On the DUF2288 domain-containing protein from Ectothiorhodospira, the nanobody described here covers a surface assembled from helices, strands and the loops between them. Leucines, valines, a proline and a tryptophan lie there alongside charged and polar residues.

Target sequence: MQQDPAALRAHLQGEMGVITWPELQTHFARGALLAVTDSLDLLDVAMALVRDDRDTVEDWLRSGTLRQPGIEHARDWETRRPRFQAVVVAPWVLVKESAH

Starting nanobody: EVQLVESGGGLVQPGRSLTLSCAASGFTISGDTMGWYRQAPGKQRELVALILFGLTRYADSVKGRFTISRDNAKNSIYLQMNSLRPEDTALYYCAKISASPGSSSGDAQVYWGQGTQVTVSS

Co-folded model of the target and the binder:
Amino acid sequence: MQQDPAALRAHLQGEMGVITWPELQTHFARGALLAVTDSLDLLDVAMALVRDDRDTVEDWLRSGTLRQPGIEHARDWETRRPRFQAVVVAPWVLVKESAH
Amino acid sequence: EVQLVESGGGLVQPGRSLTLSCAASGFTISGDTMGWYRQAPGKQRELVALILFGLTRYADSVKGRFTISRDNAKNSIYLQMNSLRPEDTALYYCAKISASPGSSSGDAQVYWGQGTQVTVSS
């Protein structure tokens, strides 16, 4: 049964959780993390990936608003230990720093 | 219909290199997560490498030795395998992975090729 967009978004929102750096570090080490900047909504990115919205995802990657974090990000996160909102869209783990 | 055809496998000596190819038809690979998996006899199929646009992910056992790439014009992905070791011996599968909500691997839809054998033996 094909899922409509509103139902899919509700499902993804229910899959969202709060994650800390120790849990996130494993996903970072495996290269599975995609970081979402403050300018993008985490669920919008998850929706775009699930719906195979290729042009939109490509634009975000080119602009850097969606990116794979590097070693400098990992060092910063190890020090600051911020909290993240996260949602899994297999095979990727999407994260966005919580605004506090 | 999605079809994935692997090629480039063979018998090689340890320390040598091989390049695997996967030609895709029935879809355009430019926006899909594509990858390579492998299965050694008596073991479960395991991830080797993934690619989504310019983003790559590798299994720890192959980092620094294997490189996944893609050529949109040929609708193909490749796996450059350097410094091959006997433990790299396996049937290598090309895969298309449809993004799926949630953490469950059972929710993801994976389309597999038939595989190409790589045997690393002295």

All structures and outcomes below come from a structure prediction model rather than from measurement, and real binding may differ. Each step makes one or two changes to the parent, meaning the best design so far, and is judged against it. Changes are always in the nanobody, whose binding loops are CDR1, CDR2 and CDR3.

## Step 1: S100D

S100 in CDR3 becomes aspartate, adding a negative charge. The starting design cannot be placed reliably on the target, so the serine has no contacts to describe. The variant ranks lower and is dropped. Its placement is also uncertain, which leaves the loss without a structural explanation.

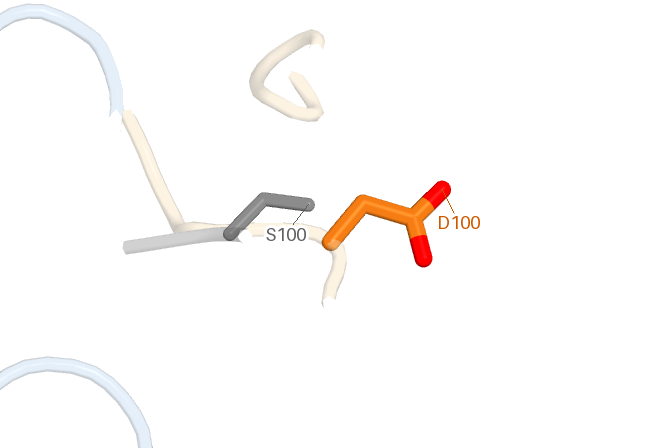
S100D, with no target residue near enough to draw; close-ups show the old side chain in gray, the new one in orange and target residues in blue. Dashes in these pictures mark polar contacts in a single prediction; the text follows the consensus of the predictions, so the two can differ.

## Step 2: D32Y

Still on the starting design, with no dependable contacts, D32 in CDR1 becomes tyrosine. The result is a predicted gain, and D32Y is carried forward. The nanobody now takes a defined position, with Y32 against the target's D52 and R54. A ring can lie along an arginine side chain, and removing the aspartate may also relieve repulsion from D52.

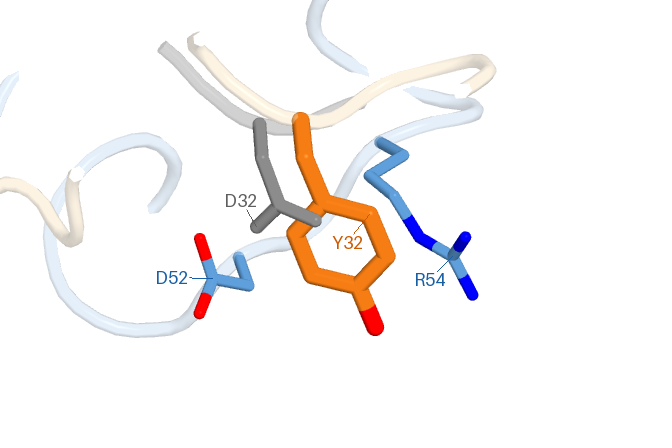
D32Y beside target residues D52 and R54.

## Step 3: S30T and L55W

S30 in CDR1, whose backbone hydrogen-bonds to the target's R54, becomes threonine. L55 in CDR2, nestled among the target's L34, L61, Q68 and W92, becomes tryptophan. The modelled interface deteriorates sharply, and neither change is kept. The model can no longer settle on how the proteins meet. Tryptophan is plausibly too large for the leucine's pocket, although a contribution from the threonine cannot be excluded.

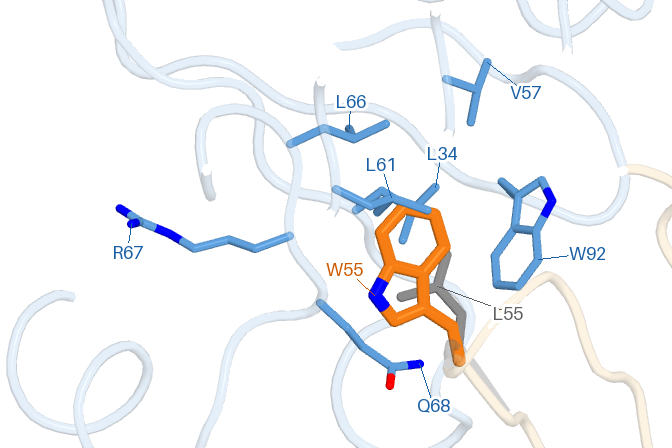
L55W overlaid on the parent's pose, among target residues L34, V57, L61, L66, R67, Q68 and W92.

## Step 4: G31R

Arginine replaces G31, a CDR1 residue that only grazes the target's R54. A large predicted loss follows, so glycine stays. The variant has no reliable position on the target. A long, positive side chain near R54 may bring crowding and repulsion, or the loop may need a backbone shape that glycine adopts more easily.

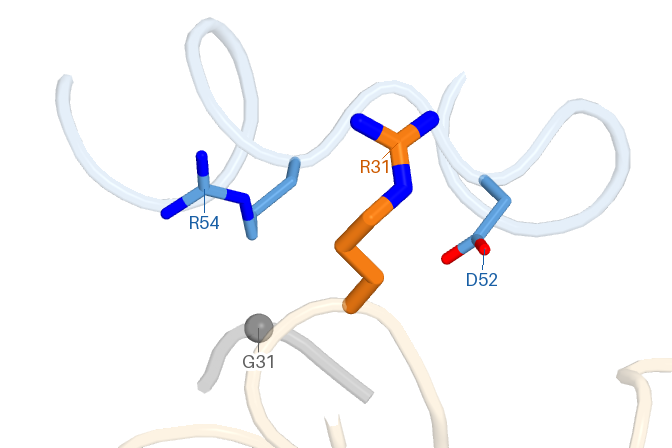
G31R near target residues D52 and R54.

## Step 5: S103G

S103 in CDR3, in faint contact with the target's V88, is trimmed to glycine. The ranking hardly moves, and the parent is retained. Glycine brushes V88 just as lightly, suggesting that the serine side chain contributes little.

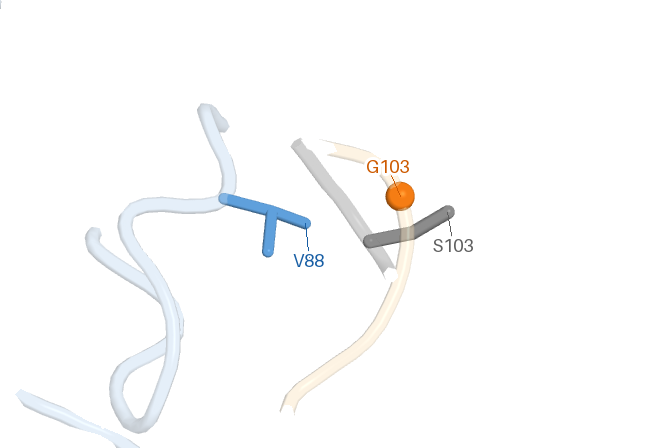
S103G next to target residue V88.

## Step 6: R57M

R57 in CDR2 becomes methionine. The arginine rests on the target's G31 and A32 and hydrogen-bonds to the backbone of its P91. The modelled interface improves, and R57M joins the parent.

Methionine gives up that bond but keeps the G31 and A32 contacts and adds packing against the target's P91 and W92. Next door, the nanobody's Y58 gains a backbone-to-backbone hydrogen bond with the target's R30. A flexible, nonpolar chain seems to suit this patch, and may let the neighbouring backbone settle closer.

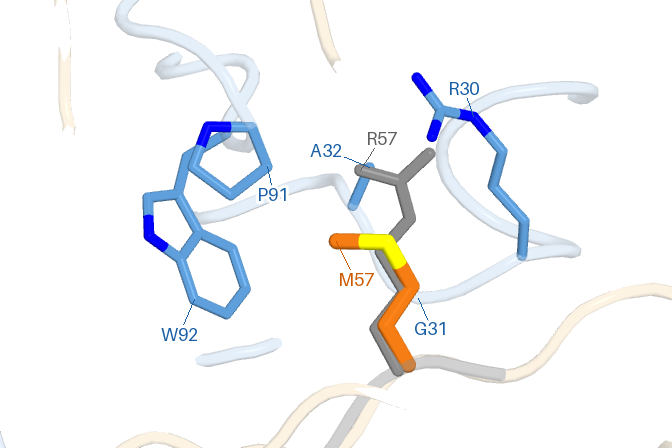
R57M with target residues R30, G31, A32, P91 and W92.

## Step 7: L50M and T56S

Two CDR2 residues change: L50, which leans on the target's P91, becomes methionine, and T56, whose backbone hydrogen-bonds to the target's Q68, becomes serine. The pair ranks lower and is set aside.

M50 reaches both P91 and W92 of the target, but S56 loses the bond and only skims the target's G31 and Q68. The nanobody's M57 trades P91 and W92 for the target's R30, and its L55 leaves the target's L34. Even conservative changes can apparently unsettle their neighbours, though the blame cannot be divided here.

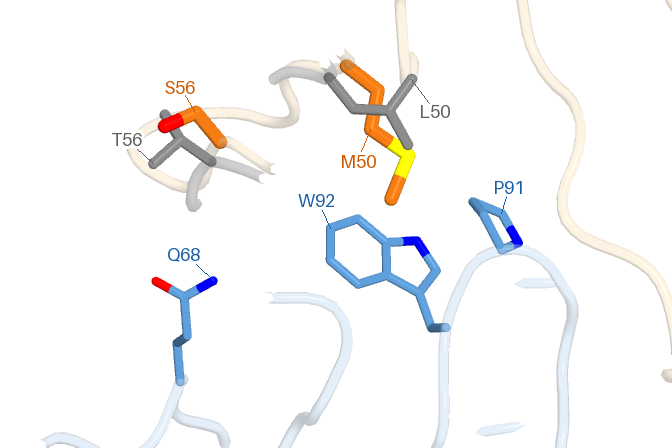
L50M and T56S with target residues Q68, P91 and W92.

## Step 8: F53Y

F53 in CDR2 lies along a target helix, touching R54, V57, E58 and L61. Changing it to tyrosine adds a single hydroxyl. The predicted loss is large, and phenylalanine remains.

Y53 hydrogen-bonds to the R54 backbone and still meets the other helix residues, while the nanobody's T33 gains a hydrogen bond to the target's W92. However, packing disappears across all three loops: Y32, M57 and A99 lose the target's R54, P91 and L49, respectively. Accommodating the hydroxyl probably shifts the nanobody, costing more than the new bonds return.

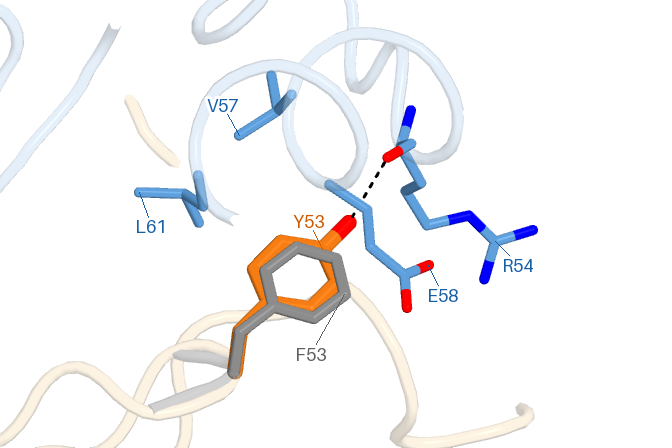
F53Y against target residues R54, V57, E58 and L61.

## Step 9: I97V

I97 in CDR3, which presses on the target's P91, is shortened by one carbon to valine. This variant ranks higher and becomes the parent. Valine touches P91 only lightly in this model, so the contacts do not explain the gain. One possibility is that the smaller side chain eases a tight fit.

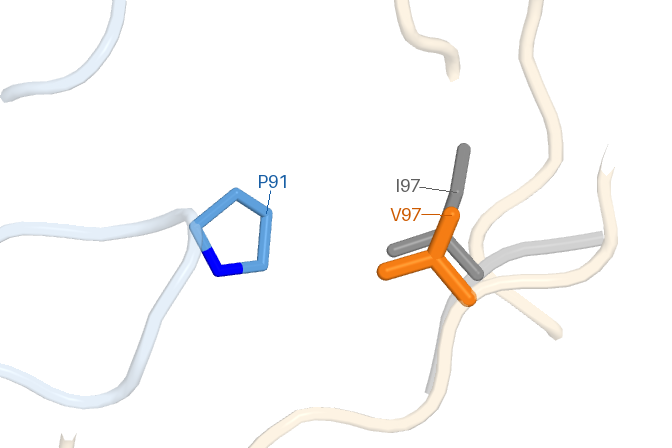
I97V beside target residue P91.

## Step 10: F53L and M57R

In CDR2, F53 becomes leucine and M57 returns to arginine. In this parent, F53 contacts the target's E58 and L61, and M57 covers its G31, A32, P91 and W92. Together the changes rank far lower, and both are discarded.

L53 still reaches the target helix at V57, E58 and L61. R57 keeps G31 and A32 and hydrogen-bonds to the target backbone at R30 and P91, but the packing against P91 and W92 goes, as does the backbone bond from the nanobody's Y58 to R30. Undoing step 6 probably explains part of the loss, and removing the aromatic ring may add to it.

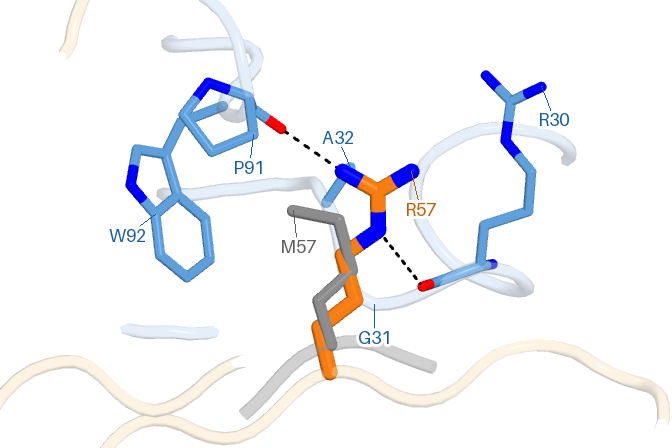
M57R among target residues R30, G31, A32, P91 and W92.

## Step 11: S30Y and S100F

S30 in CDR1 becomes tyrosine, and S100 in CDR3 becomes phenylalanine. Both serines hydrogen-bond through their backbones, S30 to the target's R54 and S100 to the backbone of its A90. The pair brings a predicted gain, and both changes are kept.

Those bonds survive, and Y30 now packs against the target's E58 and hydrogen-bonds to it. F100 shows no new contact. Tyrosine's longer reach is the more visible explanation, but this step cannot separate the two contributions.

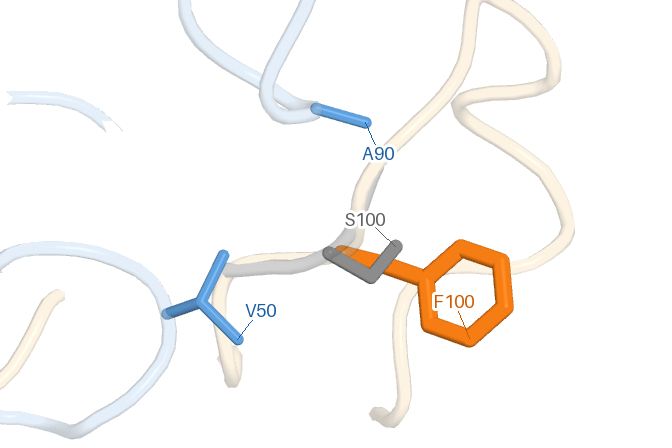
S100F near target residues V50 and A90.

## Step 12: Y58F

Y58 in CDR2, bonded backbone to backbone with the target's R30, loses its hydroxyl to become phenylalanine. The modelled interface is essentially unchanged, and the parent keeps tyrosine. F58 makes the same bond, as is reasonable for a contact that does not use the side chain.

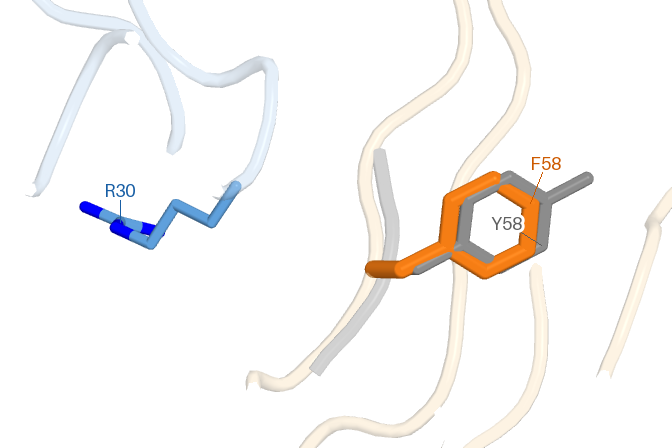
Y58F next to target residue R30.

## Step 13: Y32I and S98M

Isoleucine replaces Y32 in CDR1, which sits against the target's D52 and R54, while methionine replaces S98 in CDR3, which just reaches the target's A90. The modelled interface deteriorates, so the parent stands.

I32 holds on to R54 but loses D52. M98 still only grazes A90, and the nanobody's P101 picks up the target's L8. Losing the broad tyrosine ring is a plausible cause, though the methionine may share responsibility.

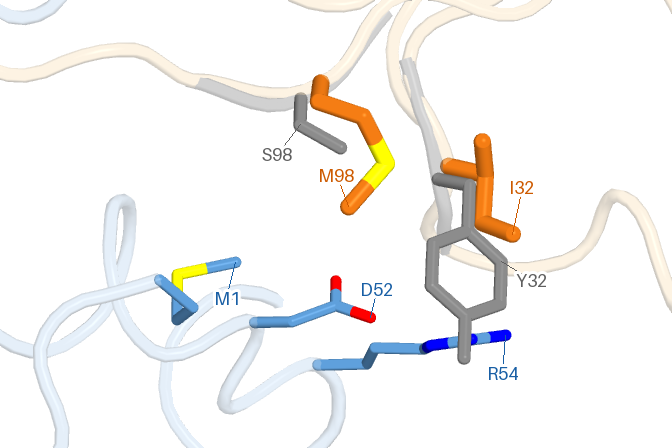
Y32I and S98M with target residues M1, D52 and R54.

## Step 14: Y30D

Y30 in CDR1 becomes aspartate. The tyrosine packs and hydrogen-bonds with the target's E58, while its backbone bonds to the target's R54. The outcome is a predicted loss, and tyrosine stays. D30 retains only the backbone bond. Aspartate is shorter and carries the same charge as E58, so the result supports the idea that the tyrosine side chain is useful in its own right.

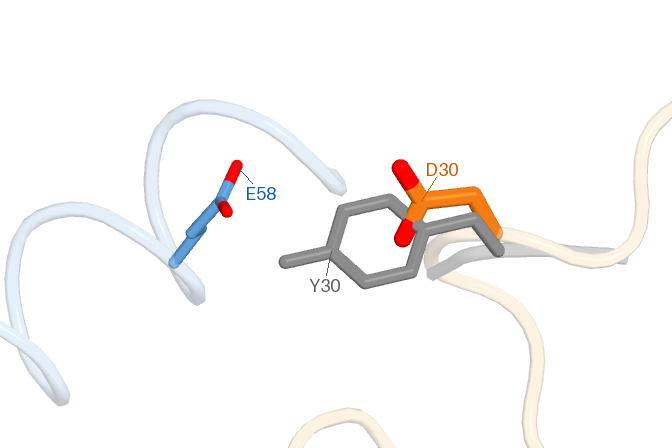
Y30D beside target residue E58.

## Step 15: S105V

S105 in CDR3, in marginal contact with the target's A90, becomes valine. There is no clear predicted gain or loss, and the change is not adopted. Valine remains at the fringe of A90. The nanobody's P101 again gains the target's L8, a contact that seems to count for little.

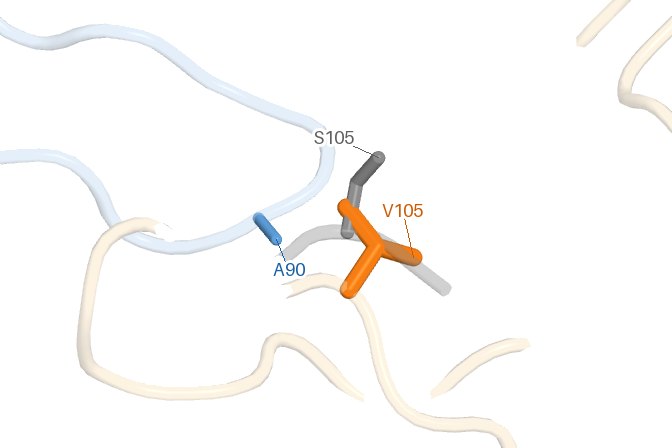
S105V near target residue A90.

## Step 16: L52W

L52 in CDR2, which rests against the target's W92, is enlarged to tryptophan. The variant ranks about level with the parent, so leucine is retained. W52 spreads over the target's L34, L49, V57 and W92, but the nanobody's L55 loses L34 and W92. The larger ring appears to take over surface that its neighbour already covers, which may cancel the benefit.

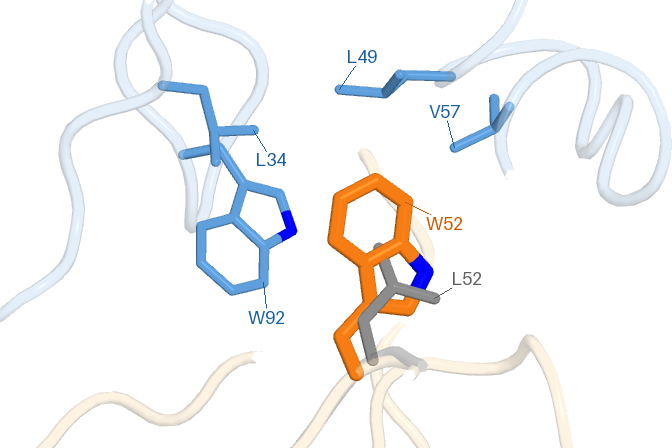
L52W among target residues L34, L49, V57 and W92.

## Step 17: L55I

L55 in CDR2, surrounded by the target's L34, L61, Q68 and W92, becomes its isomer isoleucine. The modelled interface holds steady, and the parent stays as it is. I55 meets the same residues. The pocket seems to tolerate different branching at equal size, which is compatible with bulk being the trouble in step 3.

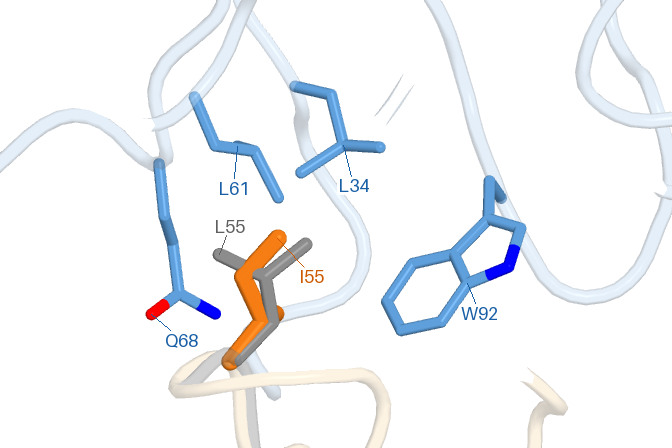
L55I with target residues L34, L61, Q68 and W92.

## Step 18: M57R

M57 in CDR2, lying across the target's G31, A32, P91 and W92, becomes arginine, this time alone. The design ranks lower, and methionine is kept. Arginine still touches G31 and A32, but exchanges the packing against P91 and W92 for a hydrogen bond to the P91 backbone. As in step 6, nonpolar contact appears to be worth more here than that bond.

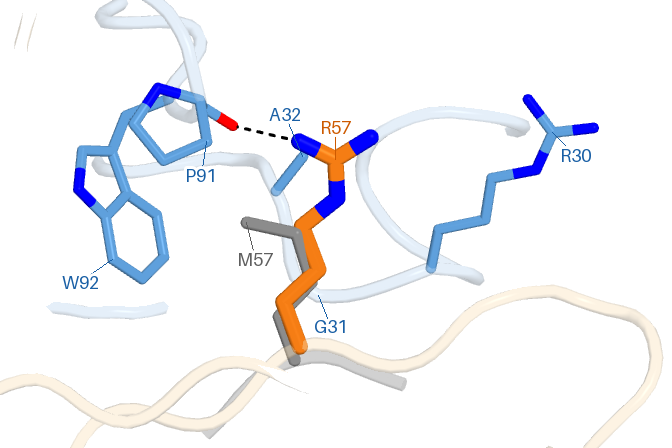
M57R beside target residues R30, G31, A32, P91 and W92.

## Step 19: S104N

S104 in CDR3 has no consistent contact with the target and becomes asparagine. The predicted effect is neutral, leaving the parent in place. N104 finds no lasting partner either, which probably explains the indifference.

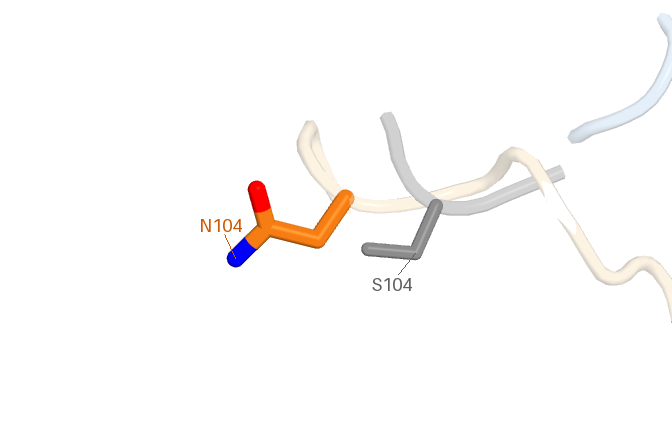
S104N, with no target residue close enough to be shown.

## What this target wants from a binder

The best design overall is the one from step 11, carrying S30Y, D32Y, R57M, I97V and S100F. It ranks far higher than the start, and its interface is predicted with confidence.

Final nanobody: EVQLVESGGGLVQPGRSLTLSCAASGFTIYGYTMGWYRQAPGKQRELVALILFGLTMYADSVKGRFTISRDNAKNSIYLQMNSLRPEDTALYYCAKVSAFPGSSSGDAQVYWGQGTQVTVSS

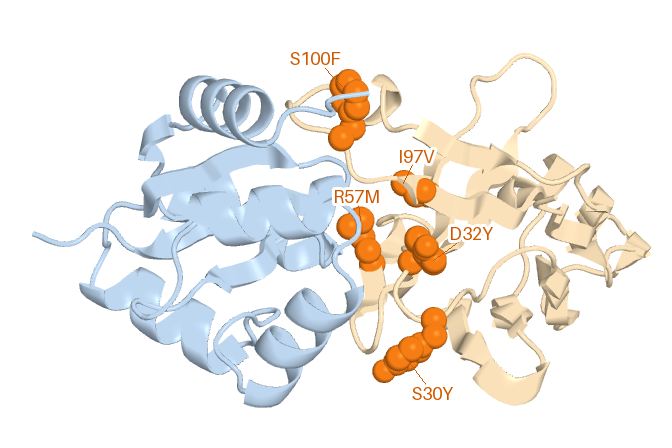
The whole final complex, with the target in pale blue, the nanobody in pale orange and side chains that differ from the start as orange spheres.

The predictions favor a nonpolar core built on CDR2. F53 lies on the target helix from R54 to L61, L55 fits among the target's L34, L61, Q68 and W92, and L50, L52 and M57 cover its P91 and W92. Position 53 does best with phenylalanine, 55 with leucine or isoleucine, and 57 with methionine rather than arginine. Position 52 accepts leucine or tryptophan.

In CDR1, the predictions favor tyrosines at 30 and 32, against the target's charged E58, D52 and R54, with glycine between them. In CDR3, valine is preferred to isoleucine at 97. A99 meets the target's L49, and P101 its H11, L12 and V50, although neither position is varied. The nanobody's Y58, F100 and G102 pair backbone to backbone with the target's R30, A90 and V88, and the backbone of its T56 bonds to the target's Q68. The changes tried at 58 and at 103 to 105 make little difference.

The predictions disfavor aspartate at nanobody positions 30, 32 and 100, arginine at 31 and 57, and tyrosine at 53. On the weaker evidence of paired changes, they also argue against tryptophan at 55 and against combining L50M with T56S. In these models, an added hydrogen bond or a larger side chain brings no gain when it displaces packing that is already in place.